# Fitting a minibinder to an LpdD-like domain

An arginine on a helix of the target meets both aliphatic and charged groups of the starting binder, using its long stem for packing and its tip for a salt bridge. The target is an LpdD-like chaperone-like domain-containing protein from candidate division MSBL1, and the binder has 91 residues. All structures and binding outcomes here are computed, not measured.

Target sequence: MNLSIGEGRTEVFLEGEKIGIGYLVKITGGEVHIGAVALGSFHKKSGRAYSSVMTLPGHKDDRIAKESAEIIARELRTDAVVVTGIHIDNITETEIKEIIKNSRKIVSRFINKTRSPPSHPRCL

Starting binder: GSEYEEAKEIAKKILEELKKSNSVSYSFLYDEAFYFRDKDGNSFNAMVSENSNGELEFELFALNNVDEKKFKKLEKKLEKLFEEIYKEVKQ

Computed backbone of the complex, before any changes:
């Protein structure tokens, strides 16, 4: 599944695929790279989701990765790996806030489409 | 505080009021955003963000297919609550 939210410098992209019963999700923007990797897990007995994150030096990718992995795991009730790679030269604080907003929107859309698959294979 | 700190405070207060007035089965608070599920199994993401005019605004997203009338009713309720709380925080 491939999604995009926003426009211009703050456009965010998501690529999601199944790995067994779990998911591998990439969230990228600007110059694509690996900024953070998060594992989300869902504990069926408690109904709780948990996450942990490994961060490479730099940006706020770890917040996006950690939050995304946890909510994906909770809502899809399985394991999820989220990789984030968002880099924009001379990024402004306004652009950072827009990227965080777009990342939340794109993850929300990914969950919605995954839980509520279309009746036709190409429906959005 | 800063606009970011205001957004976090507003998100927290909206969620607190939502838990009182709506049947919420679970919720998470992530800084200026929160996620919740109602008793019917519908899930949502809500966030407080800054618009192009530098003012805070509220947005609601469904994490599954939700009846349009139900979604709009909830959205209006939460937007009104946001406006009330934002007004108080700006004081």
């Amino acid at each position: 599944m491939n999604l995009s939210i926003g426009e211009g410098r703050t456009e965010v992209f998501l690529e999601g695929e199944k790995i067994g019963i779990g998911y591998l999700v990439k969230i990228t923007g600007g110059e694509v790279h690996i900024g953070a990797v998060a594992l989300g897990s869902f504990h069926k007995k408690s109904g709780r989701a948990y996450s942990s994150v490994m961060t490479l030096p730099g940006h706020k990718d770890d917040r996006i990765a950690k939050e995304s992995a946890e909510i994906i795991a909770r809502e899809l009730r399985t394991d999820a790996v989220v990789v984030t790679g968002i880099h924009i030269d001379n990024i402004t604080e306004t652009e950072i806030k827009e990227i965080i907003k777009n990342s939340r929107k794109i993850v929300s859309r990914f969950i919605n489409k995954t839980r509520s698959p279309p009746s036709h294979p190409r429906c959005l | 505080g800063s606009e970011y700190e205001e957004a976090k405070e507003i998100a927290k207060k909206i969620l607190e009021e939502l838990k009182k007035s709506n049947s919420v089965s679970y919720s998470f608070l992530y800084d200026e955003a929160f996620y919740f599920r109602d008793k019917d199994g519908n899930s949502f993401n809500a966030m407080v963000s800054e618009n192009s005019n530098g003012e805070l605004e509220f947005e609601l997203f469904a994490l599954n297919n939700v009846d349009e009338k139900k979604f709009k009713k909830l959205e209006k309720k939460l937007e009104k609550l946001f406006e009330e709380i934002y007004k108080e925080v700006k004081q």

That arginine is target Arg104. The binder lays four strands and their loops across it and the neighboring helical surface. Each trial edits the parent, meaning the best design so far.

## Trial 1: F28Y+E32K+S49R

The predicted outcome for F28Y+E32K+S49R, relative to the parent, is a large loss. In the parent, Phe28 on strand 1 packs against target Glu70 and Arg74, loop residue Glu32 pairs with target Arg63 and Arg104, and Ser49 on strand 3 grazes target Lys101. The variant has no reliable pose. Two new positive charges facing basic residues may be repelled, but the edits cannot be judged separately.

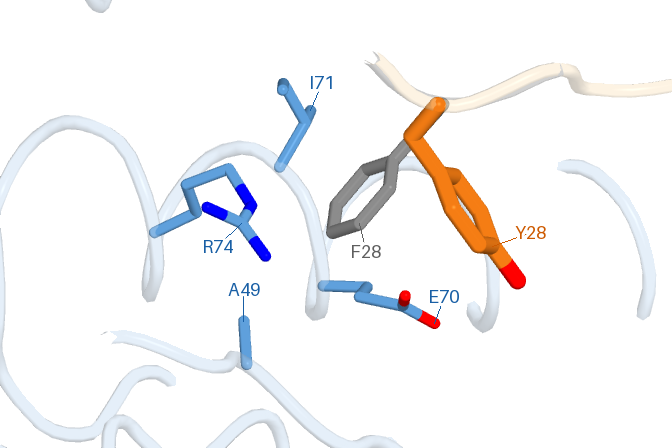
F28Y, with the variant laid onto the parent's pose, shows the old side chain in gray, the new in orange, and target residues including Glu70, Ile71 and Arg74 in blue. Only one of the repeated predictions is pictured each time, with dashes for its possible hydrogen bonds; the description keeps to bonds found in a majority of the models.

## Trial 2: S21A

With S21A installed, the design is predicted to be an equivalent binder. Position 21 lies in the binder's first helix, and neither serine nor alanine makes steady contact with the target, which probably explains the indifference. The parent stays.

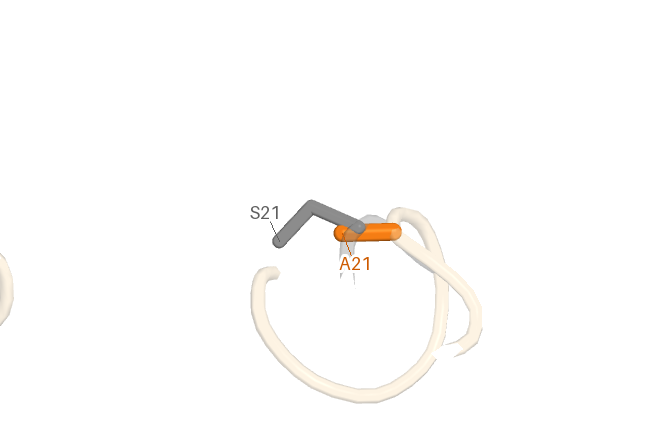
S21A is shown with no target residue close enough to draw.

## Trial 3: Y30F+E32T+N64R

The Y30F+E32T+N64R variant is predicted to bind far worse, and its placement is uncertain. Tyr30 on strand 1 normally packs on target Glu67 and hydrogen-bonds to Glu70; phenylalanine lacks its hydroxyl. Thr32 cannot form Glu32's salt bridges, and Arg64 puts a positive charge in a loop that rests on target Arg115. Any of these could contribute.

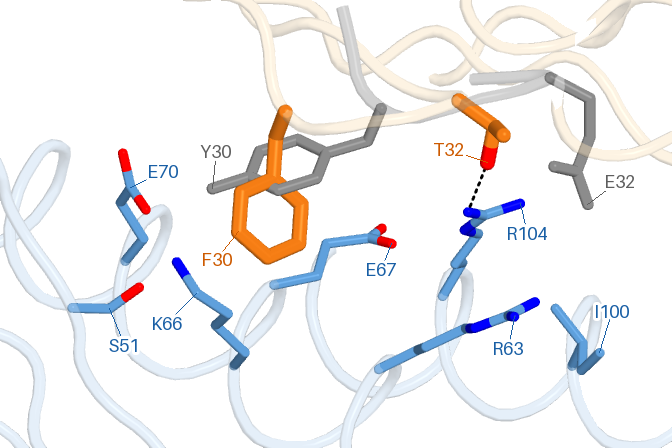
Y30F and E32T appear with target residues including Arg63, Glu67, Glu70 and Arg104.

## Trial 4: F28I+A33M+E59M

Against the parent, the computed result for F28I+A33M+E59M is a heavy loss. The edits remove the ring of Phe28, enlarge Ala33 where strand 2 meets target Arg104, and neutralize Glu59 on strand 4, the salt-bridge partner of target Lys105. No dependable pose emerges to show which change matters.

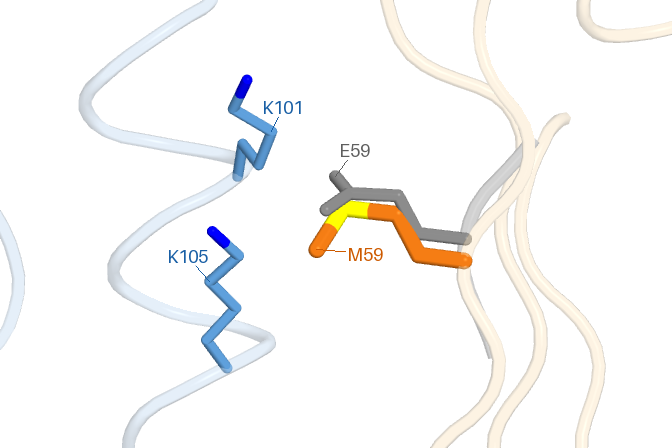
E59M is drawn beside target Lys101 and Lys105.

## Trial 5: M47A

With M47A in place, the design is expected to be a much inferior binder. Met47 on strand 3 packs against target Arg104 and Lys105, whose hydrocarbon stems offer a nonpolar surface. Alanine is probably too short to cover them, and this edit alone leaves the binder without a trustworthy pose.

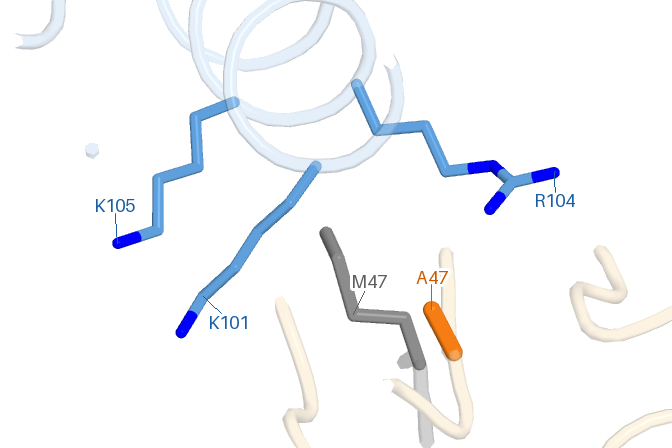
M47A is shown with target Lys101, Arg104 and Lys105.

## Trial 6: S43N

The S43N variant binds far worse in the prediction. Ser43 on strand 3 hydrogen-bonds to target Glu75, whereas asparagine only brushes Glu75 and Arg115. Binder Tyr35 also loses its packing on target Glu67, and binder Asn65 its backbone bond to Ser116, although Leu63 gains one to target Arg115. The small hydroxyl seems to fit where a larger amide does not.

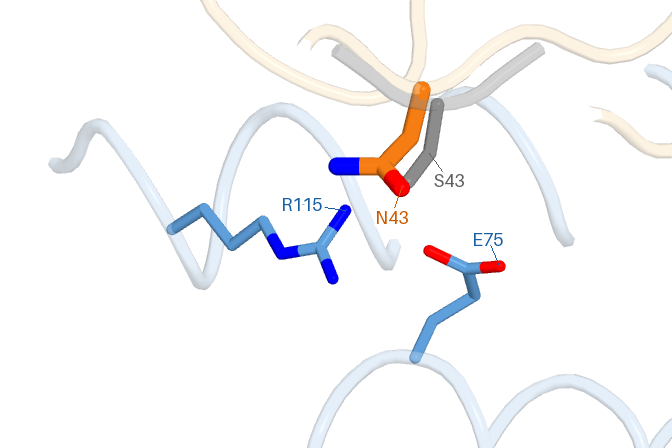
S43N is shown with target Glu75 and Arg115.

## Trial 7: E50D

The predicted outcome for E50D is a wash. Both acids at this strand 3 position form a salt bridge with target Lys97, suggesting that the flexible lysine accommodates either length. Binder Glu57 and Glu59 gain salt bridges to target Lys101 without evident benefit, and the parent is retained.

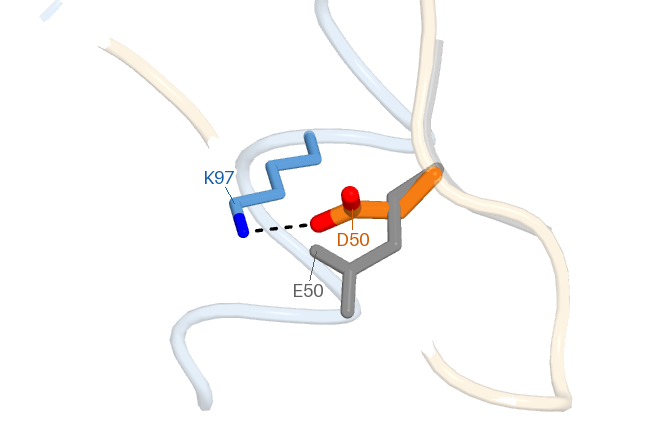
E50D is drawn beside target Lys97.

## Trial 8: E32D+N45M+N64T

With E32D+N45M+N64T installed, the design is predicted to be a superior binder. Asp32 keeps the salt bridge to target Arg104 but drops the one to Arg63. On strand 3, Met45 trades asparagine's hydrogen bond to target Ser108 for packing on Arg104. Thr64 preserves the loop's backbone bond to target Asn112 and its packing on Arg115, while neighboring Asn65 loses touch with target Ser116.

Added nonpolar cover for Arg104 is a plausible explanation, though this trial isolates no single edit. All three pass into the new parent.

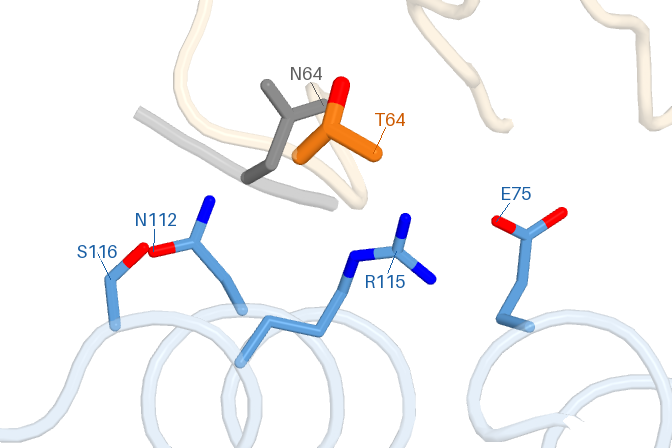
N64T appears with target Glu75, Asn112, Arg115 and Ser116.

## Trial 9: M47Y

The M47Y variant is predicted to bind much less well. In this parent, Met47 spans target Lys101, Arg104 and Lys105. Tyrosine keeps only Arg104 of these and hydrogen-bonds to Glu67. The pose shifts: binder Tyr30 and Tyr35 find new contacts, but Tyr26 loses its bond to target Glu75, and Phe28 leaves Ile71 and Arg74. Together with M47A, this suggests that the position needs both reach and flexibility.

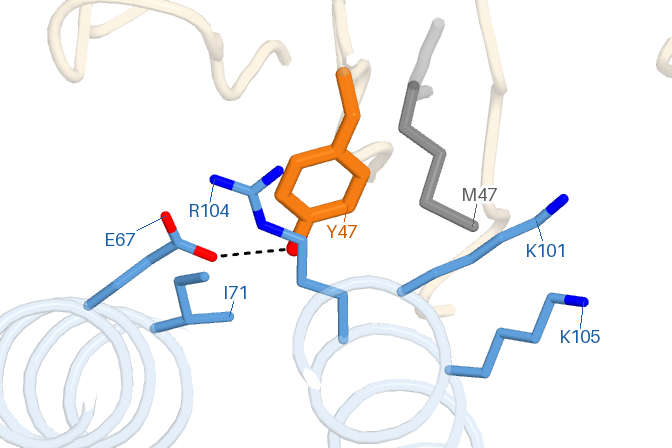
M47Y is shown with target Glu67, Ile71, Lys101, Arg104 and Lys105.

## Trial 10: S43E

Compared with the parent, S43E gives a large computed loss. Glutamate abandons serine's partner, target Glu75, and engages Arg109 and Asn112 in a shifted pose. Binder Tyr26 loses its packing on target Arg74, Tyr30 loses its bonds to target Glu70 and Arg104, and binder Asp31 approaches the like-charged Glu67. Repulsion from Glu75 may contribute, but neutral asparagine also fares badly, so size probably matters too.

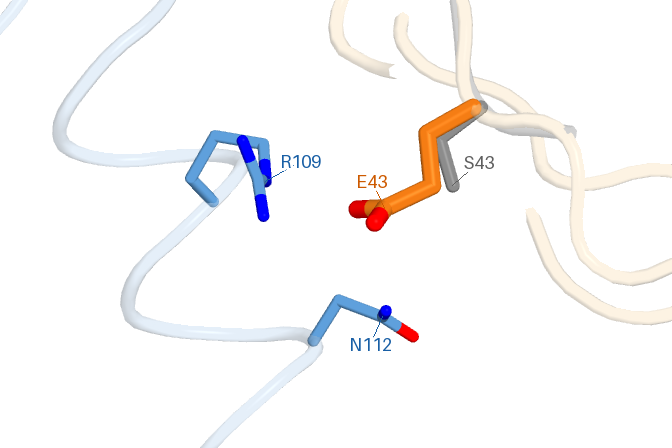
S43E, with the old binder laid onto the new pose, appears with target Arg109 and Asn112.

## Trial 11: F28D+A33D+L63F

With F28D+A33D+L63F installed, the design is expected to be a far inferior binder. Aspartates replace two nonpolar contacts, Phe28 on target Ile71 and Arg74, and Ala33 on target Arg104. Loop residue Leu63, which fits among target Ile71, Glu75 and Ser108, becomes bulkier. Burying charges and crowding could both be costly, but the pose is too uncertain to tell.

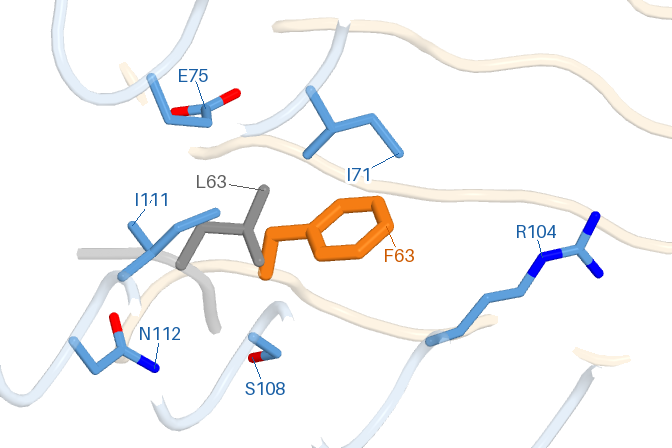
L63F is drawn among target Ile71, Glu75, Arg104, Ser108, Ile111 and Asn112.

## Trial 12: F61E

The F61E variant is predicted to bind the target better. Phe61 on strand 4 packs only on target Lys105. Glutamate keeps that contact, adds packing on Ser108 and forms a salt bridge with Arg109. Its methylenes apparently supply enough packing while its carboxylate complements this basic stretch of helix. F61E is carried forward.

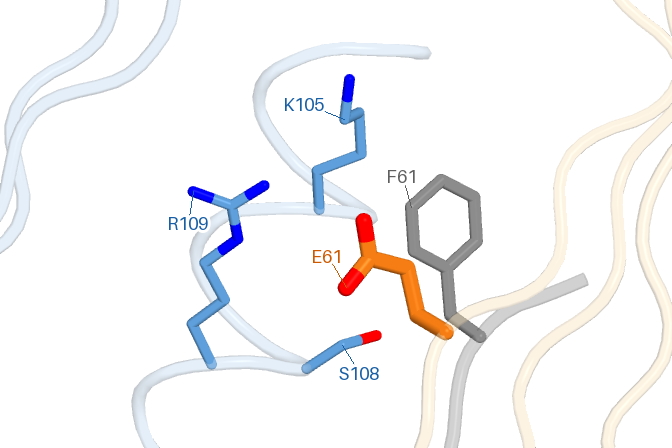
F61E is shown with target Lys105, Ser108 and Arg109.

## Trial 13: L63F

The predicted outcome for L63F alone is a large loss. Like leucine, phenylalanine packs on target Ile71, Glu75, Ser108 and Ile111, and it adds a backbone bond to Asn112. Its neighbors, however, lose contacts: Glu61 parts from target Ser108 and Arg109, and Ala62 loses its own backbone bond to Asn112. The ring likely fits only by displacing the adjoining chain.

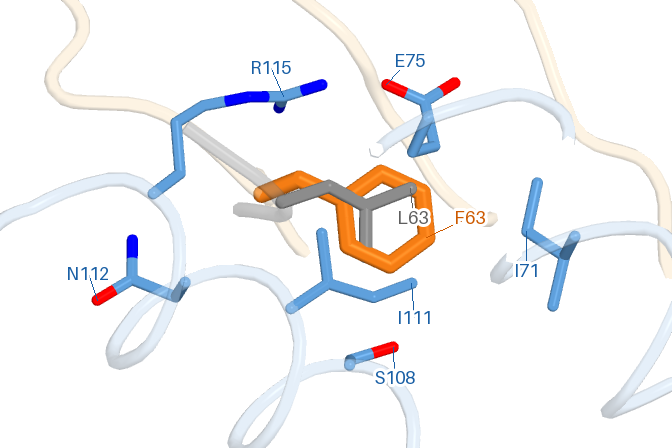
L63F appears with target Ile71, Glu75, Ser108, Ile111, Asn112 and Arg115.

## Trial 14: D31E

With D31E in place, the design is modelled as an equivalent binder. Either acid at this loop position forms a salt bridge with target Arg63, so the extra methylene seems immaterial. The parent keeps Asp31.

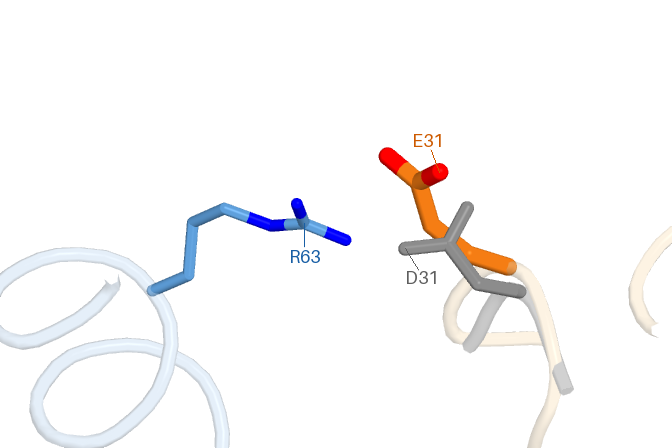
D31E is drawn beside target Arg63.

## Trial 15: M45Q

The M45Q variant is predicted to bind far worse. Met45 packs on target Arg104 and Lys105 in this parent. Glutamine still touches Arg104 and adds hydrogen bonds to its backbone and to Ser108, but gives up Lys105. Binder Glu61 also loses target Ser108 and Arg109. Since the side chains are similar in length, nonpolar packing appears more valuable here than extra hydrogen bonds.

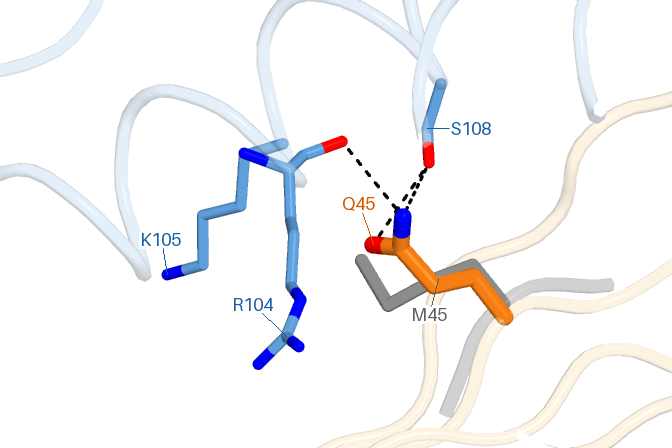
M45Q is shown with target Arg104, Lys105 and Ser108.

## Trial 16: R37K

Relative to the parent, the computed outcome for R37K is a wash. Arg37 on strand 2 pairs with target Glu75 but sits near the like-charged Arg77 and Arg115. Lysine loses the salt bridge and stays near only Arg115, while binder Tyr30 gains packing on target Glu70. Lost attraction and reduced repulsion may roughly cancel. Arg37 stays.

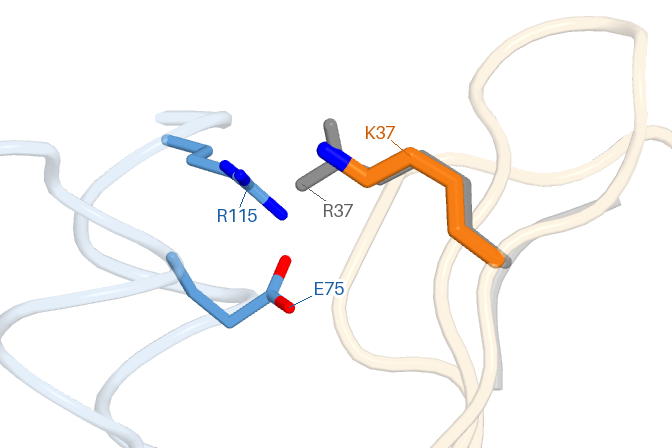
R37K appears with target Glu75 and Arg115.

## Trial 17: N65K

With N65K installed, the design is predicted to be a superior binder. Loop residue Asn65 only skims target Asn112 and Ser116. Lysine hydrogen-bonds to both the backbone and the side chain of Asn112, and binder Leu63 gains a backbone bond to target Arg115. The longer side chain probably helps secure this end of the interface. The edit is kept.

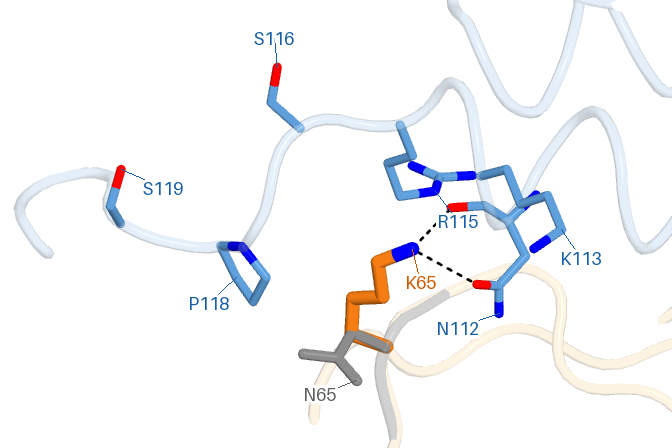
N65K is shown with target residues including Asn112, Lys113, Arg115 and Ser116.

## The best design

The best design carries E32D+N45M+F61E+N64T+N65K. It is predicted to bind far better than the start, with a confidently modelled interface.

Final binder: GSEYEEAKEIAKKILEELKKSNSVSYSFLYDDAFYFRDKDGNSFMAMVSENSNGELEFELEALTKVDEKKFKKLEKKLEKLFEEIYKEVKQ

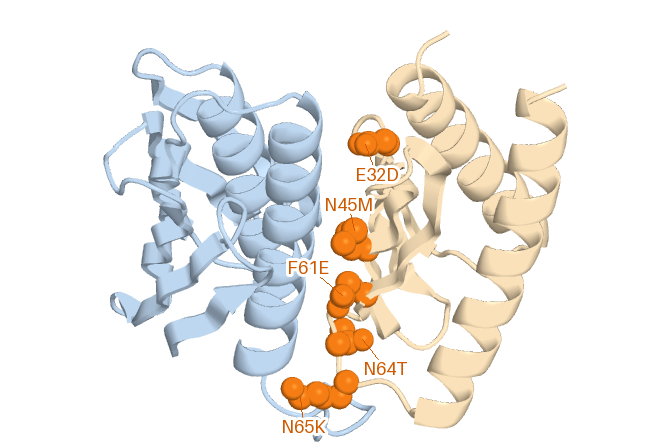
The final complex shows the target in pale blue, the binder in pale orange, and side chains that differ from the start as orange spheres.

## What the target wants

The predictions favor flexible, nonpolar side chains over the stems of target Lys101, Arg104 and Lys105, supplied by binder Met45 and Met47. Around this core they favor acids: Glu61 reaches target Arg109, while positions 32, 50 and 59 pair with Arg104, Lys97 and Lys105. Acid length matters little at 31 and 50.

Near target Glu75, the favored residues are a small serine at 43 and leucine at 63. Lysine at 65 and the adjoining binder backbone hold target Asn112. Binder Tyr26, Phe28, Tyr30 and Tyr35 cover the helix from target Glu67 to Glu75, although none is tested alone.

The predictions argue against alanine or tyrosine at 47, a polar amide at 45, and extra bulk at 43 or 63. On this surface, a new hydrogen bond or salt bridge appears to help only when the surrounding contacts survive.